Biochemist: The target is an HTH hxlR-type domain-containing protein from Bacillales: MKPEVRIVTISKQLSGRWTLPILLHIRTEGDRFSPLQKRLQISPSRLSSNLQSLINEGVLHHIRAEDRHHPLFPEYTLTDKGRFLKEAAHILSASEQQLNVGSLSQKAWNWPILMAIHHHCSRFNEIRGLLHTATPRILSTRLQELKEINIVSKTVVLHPTPASSYTLSQEAAPILRTANEDLLSIID

The starting antibody Fv, numbered sequentially along each chain, is: VH: QVQLVQSGAEVKKPGSSVKVSCEASGVTEGRYEISWVRQAPGQGLEWMGGIDIESGTTNYAQKFQGRVTITADGLTSTVYMELSRLRSEDTAVYFCARIRKVPARNLYFFNIWGQGTMVTVSA VL: DIQMTQSPSSLSASVGDRVTITCRASQSIDDKLNWYQQKPGKAPSLLIFSASVLRSGVPSRFSGSGSGTDFTLTISSLQPEDFATYYCQQSYSYPFTFGQGTKVEIK

Modelled complex:
Amino acid sequence: MKPEVRIVTISKQLSGRWTLPILLHIRTEGDRFSPLQKRLQISPSRLSSNLQSLINEGVLHHIRAEDRHHPLFPEYTLTDKGRFLKEAAHILSASEQQLNVGSLSQKAWNWPILMAIHHHCSRFNEIRGLLHTATPRILSTRLQELKEINIVSKTVVLHPTPASSYTLSQEAAPILRTANEDLLSIID
Amino acid sequence: QVQLVQSGAEVKKPGSSVKVSCEASGVTEGRYEISWVRQAPGQGLEWMGGIDIESGTTNYAQKFQGRVTITADGLTSTVYMELSRLRSEDTAVYFCARIRKVPARNLYFFNIWGQGTMVTVSA
Amino acid sequence: DIQMTQSPSSLSASVGDRVTITCRASQSIDDKLNWYQQKPGKAPSLLIFSASVLRSGVPSRFSGSGSGTDFTLTISSLQPEDFATYYCQQSYSYPFTFGQGTKVEIK
């Protein structure tokens, strides 16, 4: 597996309104629903749906009531994949604080786009090829938004045909380099 | 793929010095440190010191302060460990190892090790 | 310096057994504990970092747990290739220190 593909995949897995907050706040030994809900200050229905999604993705285990043997026994625990993604979530969270433009992870394609650009996918179709499930409209919208907040720069390149070329801004480039290096360190 | 290849076994007399090399081959990206860890026959692992490749900053275990010198040659991607005033209890296998660093997470771990260099100190 | 104490120093086990090795730090190290496997005549190999995060390629029968001062490495069903010496190592502060090792032998 190419490292850039693994990093993009990790960044997709960490995207979502509550994905980073849940991973950052769930304890390594697991949690029951109510204590986790209280720490997150999230509605019960929203927490329930997000936990189910993480279970479906193999990030969490749900421990059934009949298998819990005392009142403090956890309902939700991290899988091996979940423990790894929790560490990766801390890395992205630190990068979001340094970028200081809000929570990029709340939207599905921000981090995957930035990682693709960091890995020298500078043309729209190169980025789209790596992120093949993003529609051209969504990709175009996200790139424009990232440009507007000065995370991405756009130039026109004439060869081999006239096309837009996307790069990380001077402010964002070192932060993305650090995030990439940190993720590389934990993936192998 | 990254590999750490160490120099060959050495037999030394008490009071002398030994200099062991550790050459990195392959692509070495990210922040890392090269450390030296030794293992006496039948014994556990003992960290001796390390060098941050980018800054050249060294850190030594107190036990070895004043006897160990760790240097790097960035042009050849080679790190050296020199241990002076050798004693018979310095007989050990000496490993170099790469420490991967994630400072924002305070994570440090030895993810790649050299094959080891046996140093025997005897009269 | 932070002292790392492993228990037991050695154990004998059969293929298929569940094996548990403990490691105690002389002060809290949060989750900054790594586990290594070493086979005779070979360099150590990283199994687990951050107390519980499996290195890529390490079989899922290995697991780690703990935080603070008490840590555990578990092998859920011992395999022939798992007979080795295991070391914990704290990465909380310099100097990095290792436990004395736990040798896992064939019964």

Structural biologist: Every structure and binding outcome here is a computational prediction, not an assay result.

Biochemist: Heavy-chain F109 in CDR-H3 grazes target S185. Is the F109→S variant predicted to bind more tightly than the starting design?

Structural biologist: No, much less tightly. Serine keeps no steady target contact, so the ring's bulk probably matters.

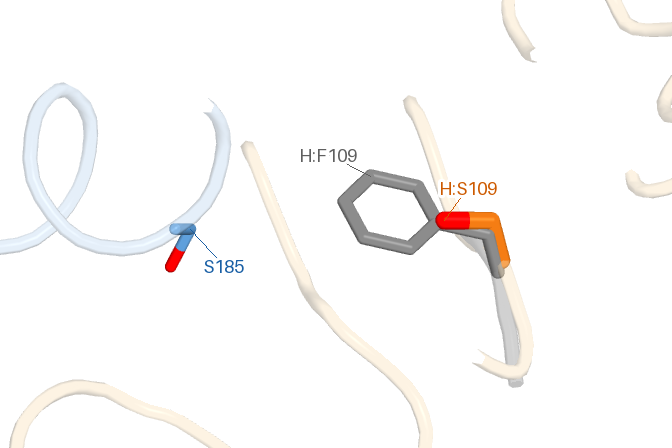
Heavy-chain F109→S near target S185, with the old side chain gray, the new one orange and the target blue. Dashes in these pictures mark polar contacts in a single prediction; a bond that most other predictions lack is treated as absent in the text.

Biochemist: Light-chain S50 in CDR-L2 hydrogen-bonds to target E87. Does S50→Y leave predicted affinity intact?

Structural biologist: No, it drops sharply, and no reliable pose emerges. Tyrosine keeps a hydroxyl but may be too large here.

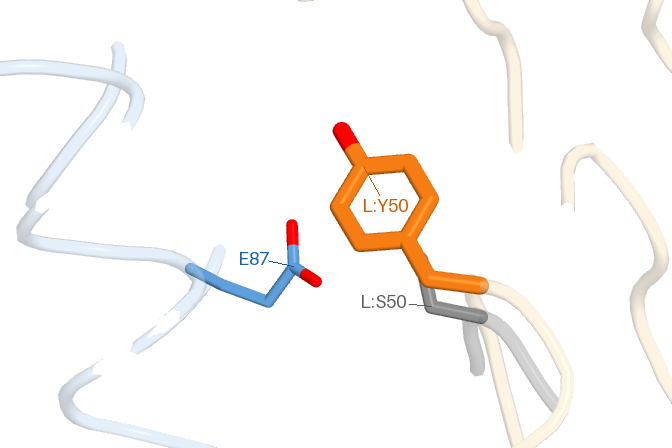
Light-chain S50→Y near target E87.

Biochemist: Heavy-chain K101 in CDR-H3 brushes target D182 and S185. Is K101→H predicted to be affinity-enhancing, affinity-reducing or neutral?

Structural biologist: Strongly enhancing, and it becomes the incumbent. Histidine only skims D182, but heavy-chain A104 now packs against target H90 and I91, and heavy-chain F109 against S185. The benefit may come from a better-seated loop.

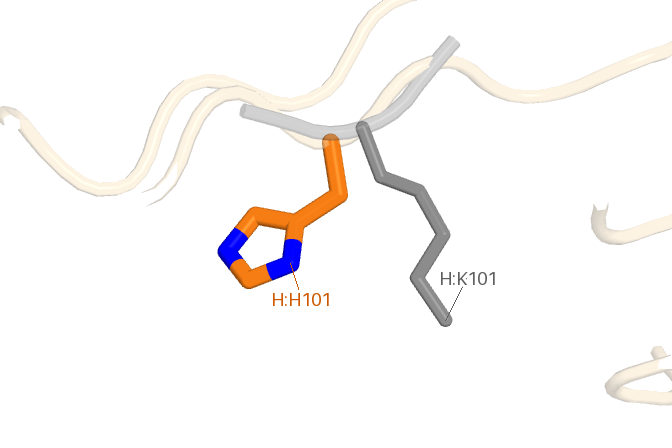
Heavy-chain K101→H, with no target residue close enough to draw.

Biochemist: Heavy-chain F109 now rests on target S185 and I186. Does F109→V weaken or strengthen the modelled grip?

Structural biologist: It weakens it greatly. Valine hardly reaches S185, the pose shifts, and hydrogen bonds vanish between heavy-chain R100 and S185 and between light-chain S50 and target E87. Hydrophobicity without size seems insufficient.

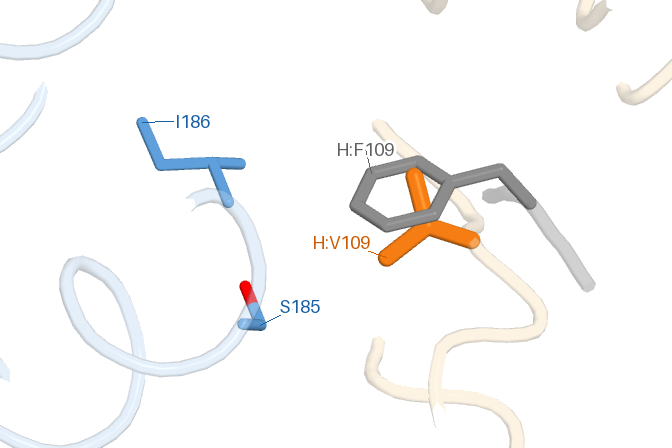
Heavy-chain F109→V near target S185 and I186.

Biochemist: Heavy-chain R105 in CDR-H3 forms a salt bridge with target E87 and packs against H90. Would R105→H be expected to raise or lower binding?

Structural biologist: Lower it substantially, with no dependable pose. Shorter and mostly neutral, histidine probably cannot replace that salt bridge.

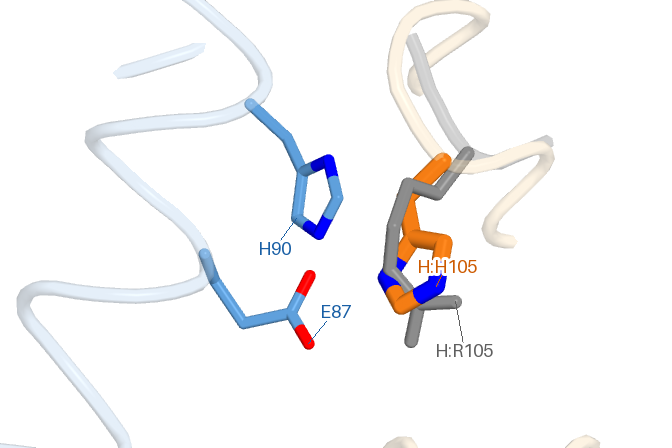
Heavy-chain R105→H near target E87 and H90.

Biochemist: Heavy-chain E29 in CDR-H1 has no stable contact, P103 in CDR-H3 grazes target D182, and F109 covers target S185 and I186. True or false: with E29→D + P103→E + F109→W, predicted binding falls below the incumbent's.

Structural biologist: True, far below. The pose is uncertain, and this variant alone cannot show which change is responsible.

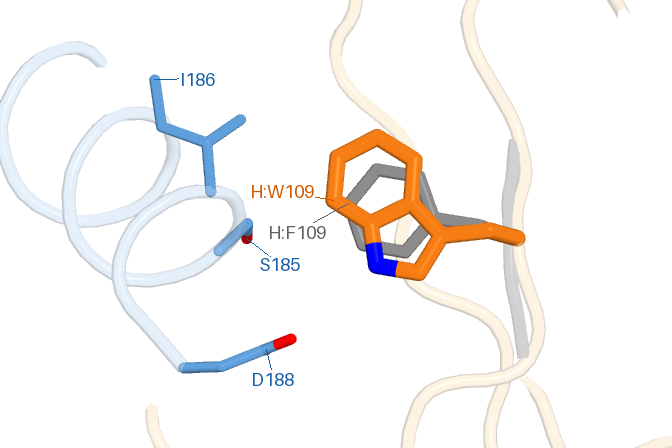
Heavy-chain F109→W, overlaid on the incumbent's pose, near target S185, I186 and D188.

Biochemist: Light-chain D31 in CDR-L1 sits near the like-charged target E87, while heavy-chain R105 pairs with E87 and F109 lies on target S185 and I186. Does heavy-chain R105→H + F109→A + light-chain D31→N tighten predicted binding?

Structural biologist: No, it loosens it greatly, leaving no trustworthy pose. R105→H and smaller residues at 109 already fare badly alone, so any relief of repulsion by D31→N could be masked.

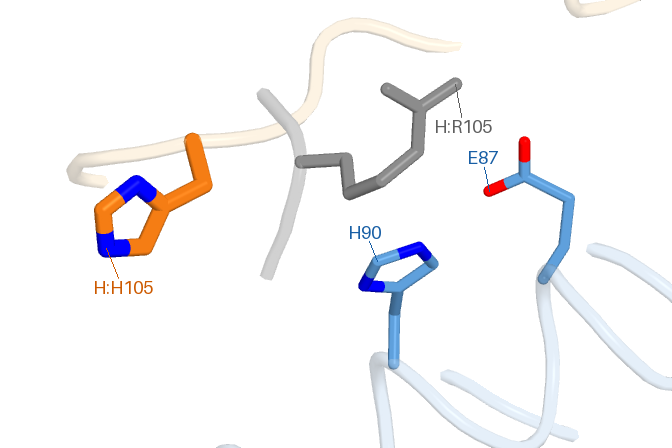
Heavy-chain R105→H, overlaid on the incumbent's pose, near target E87 and H90.

Biochemist: Light-chain F49, a framework residue, packs against target I186. Does computed affinity survive F49→Y?

Structural biologist: No, it falls steeply, without a convincing pose. The added hydroxyl may be hard to accommodate against a nonpolar side chain.

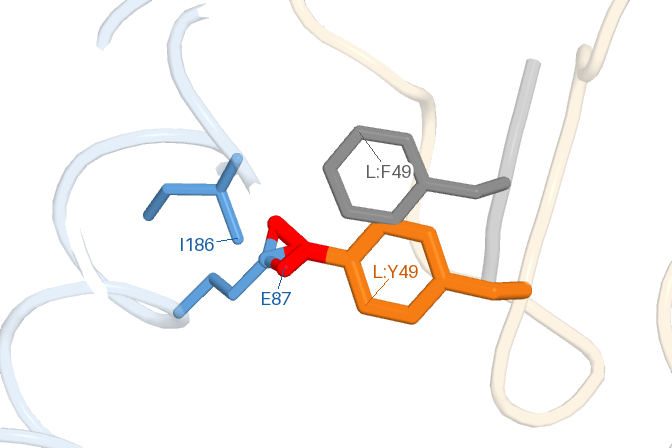
Light-chain F49→Y near target E87 and I186.

Biochemist: At that same contact with target I186, how would you categorise light-chain F49→L?

Structural biologist: Affinity-reducing in the prediction, though less severely. Leucine still meets I186, and new contacts include a salt bridge from heavy-chain R100 to target D182. However, light-chain S50 and V53 lose their hold on target E87, and light-chain S56 its bond to target R6. Phenylalanine's shape seems to fit best.

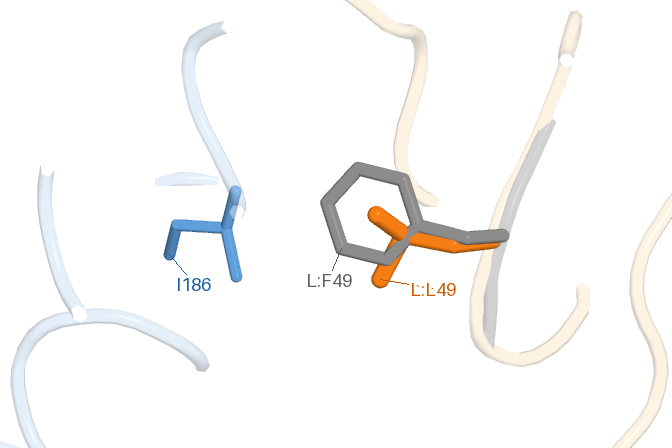
Light-chain F49→L near target I186.

Biochemist: Light-chain S56 in CDR-L2 hydrogen-bonds to target R6. Does S56→G strengthen or weaken the predicted hold?

Structural biologist: It weakens it. Glycine makes a backbone hydrogen bond with target I187, and heavy-chain E29 meets target E181, but the R6 bond and light-chain S50's bond to target E87 disappear. Added flexibility may also cost something.

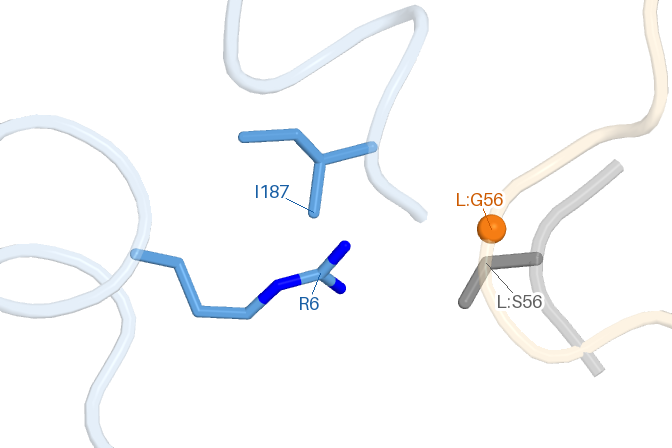
Light-chain S56→G near target R6 and I187.

Biochemist: In CDR-H3, heavy-chain P103 skims target D182, Y108 has no lasting contact, and F109 sits on target S185 and I186. Should we expect P103→E + Y108→K + F109→W to raise or lower binding?

Structural biologist: Raise it, making this the incumbent. E103 packs against target T178, W109 retains S185 and I186, and K108 makes no steady contact. Backbone hydrogen bonds form from heavy-chain E103 and A104 to D182, and from H101 to S185. They may outweigh the contacts lost: heavy-chain R100's bond to S185, A104's packing on target H90, and light-chain S50's bond to target E87.

No single change earns the credit. P103→E + F109→W fares badly alongside E29→D, so context evidently matters.

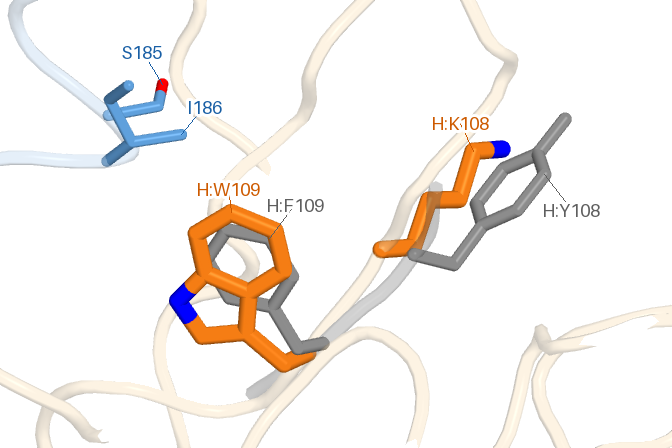
Heavy-chain F109→W and Y108→K, with target S185 and I186.

Biochemist: Heavy-chain A104 packs against target I91 besides bonding to D182; heavy-chain L107 leans on target E87, which light-chain S50 now only brushes. True or false: heavy-chain A104→N + L107→N + light-chain S50→H worsens predicted binding.

Structural biologist: True, greatly, and no credible pose remains. Polar amides may disrupt the packing, or histidine may crowd position 50; their effects cannot be separated.

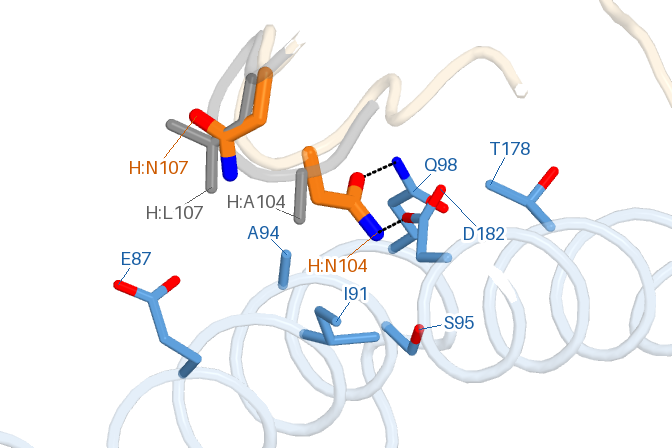
Heavy-chain A104→N and L107→N near target E87, I91, A94 and D182.

Biochemist: Light-chain S56 now just grazes target R6 and I187. Is the S56→T variant modelled to bind more tightly than the incumbent?

Structural biologist: No, far less tightly. The pose shifts, and threonine only brushes target L184. Such light contacts do not explain so large a loss.

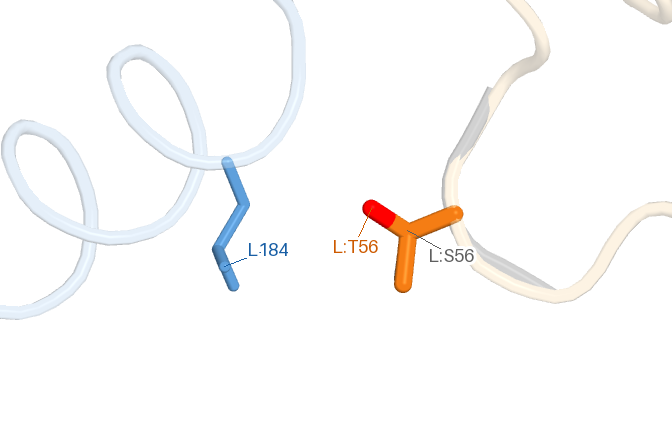
Light-chain S56→T near target L184, with the old binder overlaid on the new pose.

Biochemist: Heavy-chain N111 in CDR-H3 hydrogen-bonds to target D188. Does N111→T preserve predicted affinity?

Structural biologist: No, it plunges, and the pose becomes unreliable. Threonine's hydroxyl may not reach as far as asparagine's amide.

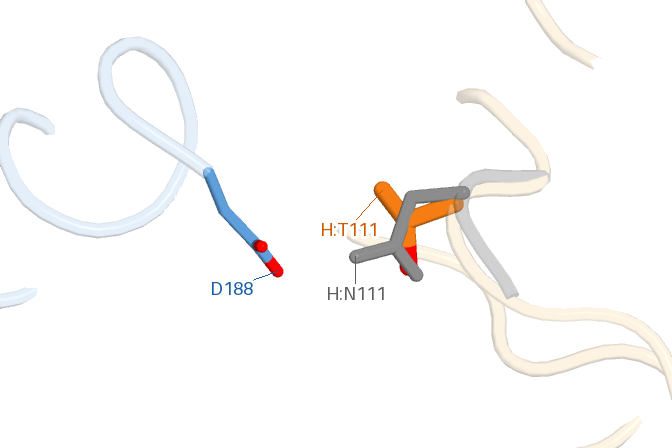
Heavy-chain N111→T, overlaid on the incumbent's pose, near target D188.

Biochemist: Heavy-chain V102 packs against target I91 and D182, and L107 against target E87. Light-chain R55 hydrogen-bonds to target D188's backbone. Categorise the predicted effect of heavy-chain V102→I + L107→Y + light-chain R55→I.

Structural biologist: Strongly affinity-reducing, with no settled pose. Two packing residues grow and a hydrogen-bond donor goes; any of these could be responsible.

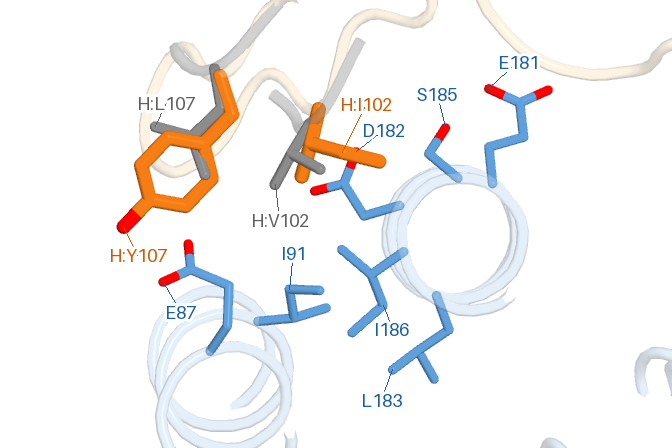
Heavy-chain V102→I and L107→Y, overlaid on the incumbent's pose, near target E87, I91 and D182.

Biochemist: Heavy-chain H101 makes a backbone hydrogen bond to target S185. Does H101→F weaken or strengthen the computed grip?

Structural biologist: Neither, essentially, so the incumbent stays. The backbone bond persists, heavy-chain R98 gains a salt bridge with target D188, and light-chain S50 and V53 regain target E87, without net benefit. Either ring seems to suit this position.

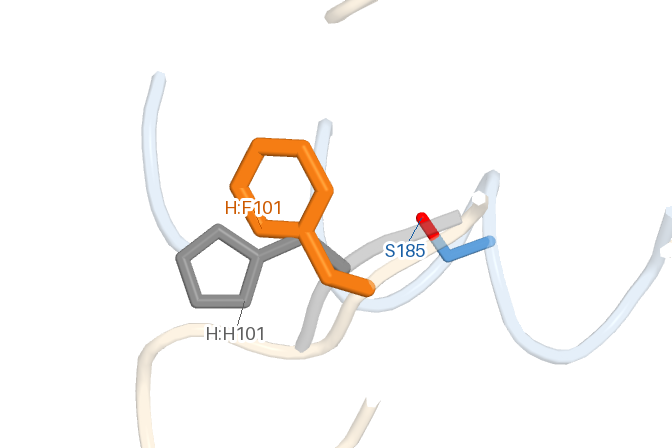
Heavy-chain H101→F near target S185.

Biochemist: Heavy-chain G30 in CDR-H1 grazes target E181, and R100 packs against target S185 and salt-bridges D188. Light-chain R55 bonds to D188's backbone. Would heavy-chain G30→D + R100→P + light-chain R55→L be expected to raise or lower binding?

Structural biologist: Lower it greatly, leaving the pose undetermined. Removing two arginines and adding an acid probably suits this acidic surface poorly, and proline may distort the loop, but none is isolated.

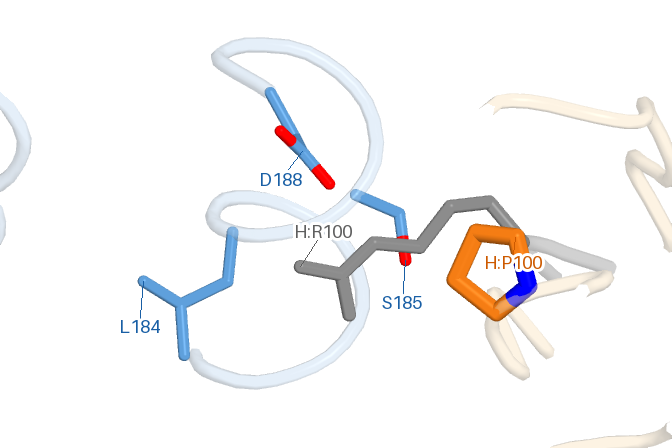
Heavy-chain R100→P, overlaid on the incumbent's pose, near target L184, S185 and D188.

Biochemist: Which design is best overall?

Structural biologist: The one carrying heavy-chain K101→H + P103→E + Y108→K + F109→W, with a confident modelled interface and far better predicted binding than the start: VH: QVQLVQSGAEVKKPGSSVKVSCEASGVTEGRYEISWVRQAPGQGLEWMGGIDIESGTTNYAQKFQGRVTITADGLTSTVYMELSRLRSEDTAVYFCARIRHVEARNLKWFNIWGQGTMVTVSA VL: DIQMTQSPSSLSASVGDRVTITCRASQSIDDKLNWYQQKPGKAPSLLIFSASVLRSGVPSRFSGSGSGTDFTLTISSLQPEDFATYYCQQSYSYPFTFGQGTKVEIK

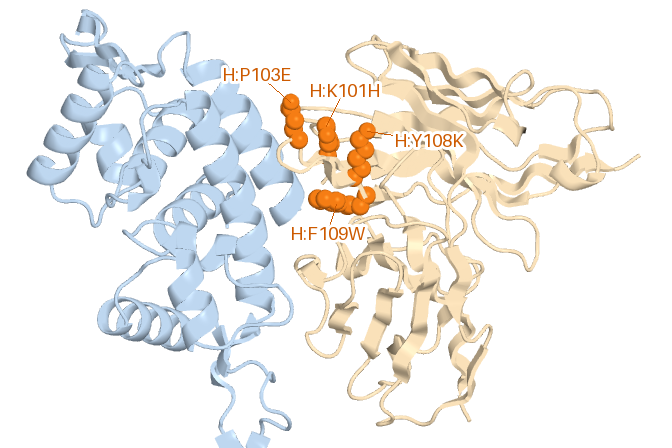
The final complex, with the target pale blue, the binder pale orange and changed side chains as orange spheres.

Biochemist: What does this target want from a binder?

Structural biologist: The predictions favor CDR-H3 lying across the helices bearing target E87 to I91 and T178 to I186. The target's acids take charged or polar partners: heavy-chain R105 for E87, and heavy-chain R100, N111 and light-chain R55 for D188. Target D182 and S185 bond to the backbone of heavy-chain 101, 103 and 104, with a ring preferred over lysine at 101.

Target I186 favors a large aromatic at heavy-chain 109 and phenylalanine at light-chain 49. Compact heavy-chain V102 and A104 cover target I91, heavy-chain L107 rests on E87, and light-chain V53 on target F84, though none of these is varied alone.

The predictions argue against shrinking heavy-chain 109, shortening heavy-chain R105 or N111, putting bulk at light-chain 50, and replacing light-chain F49 or S56, even conservatively.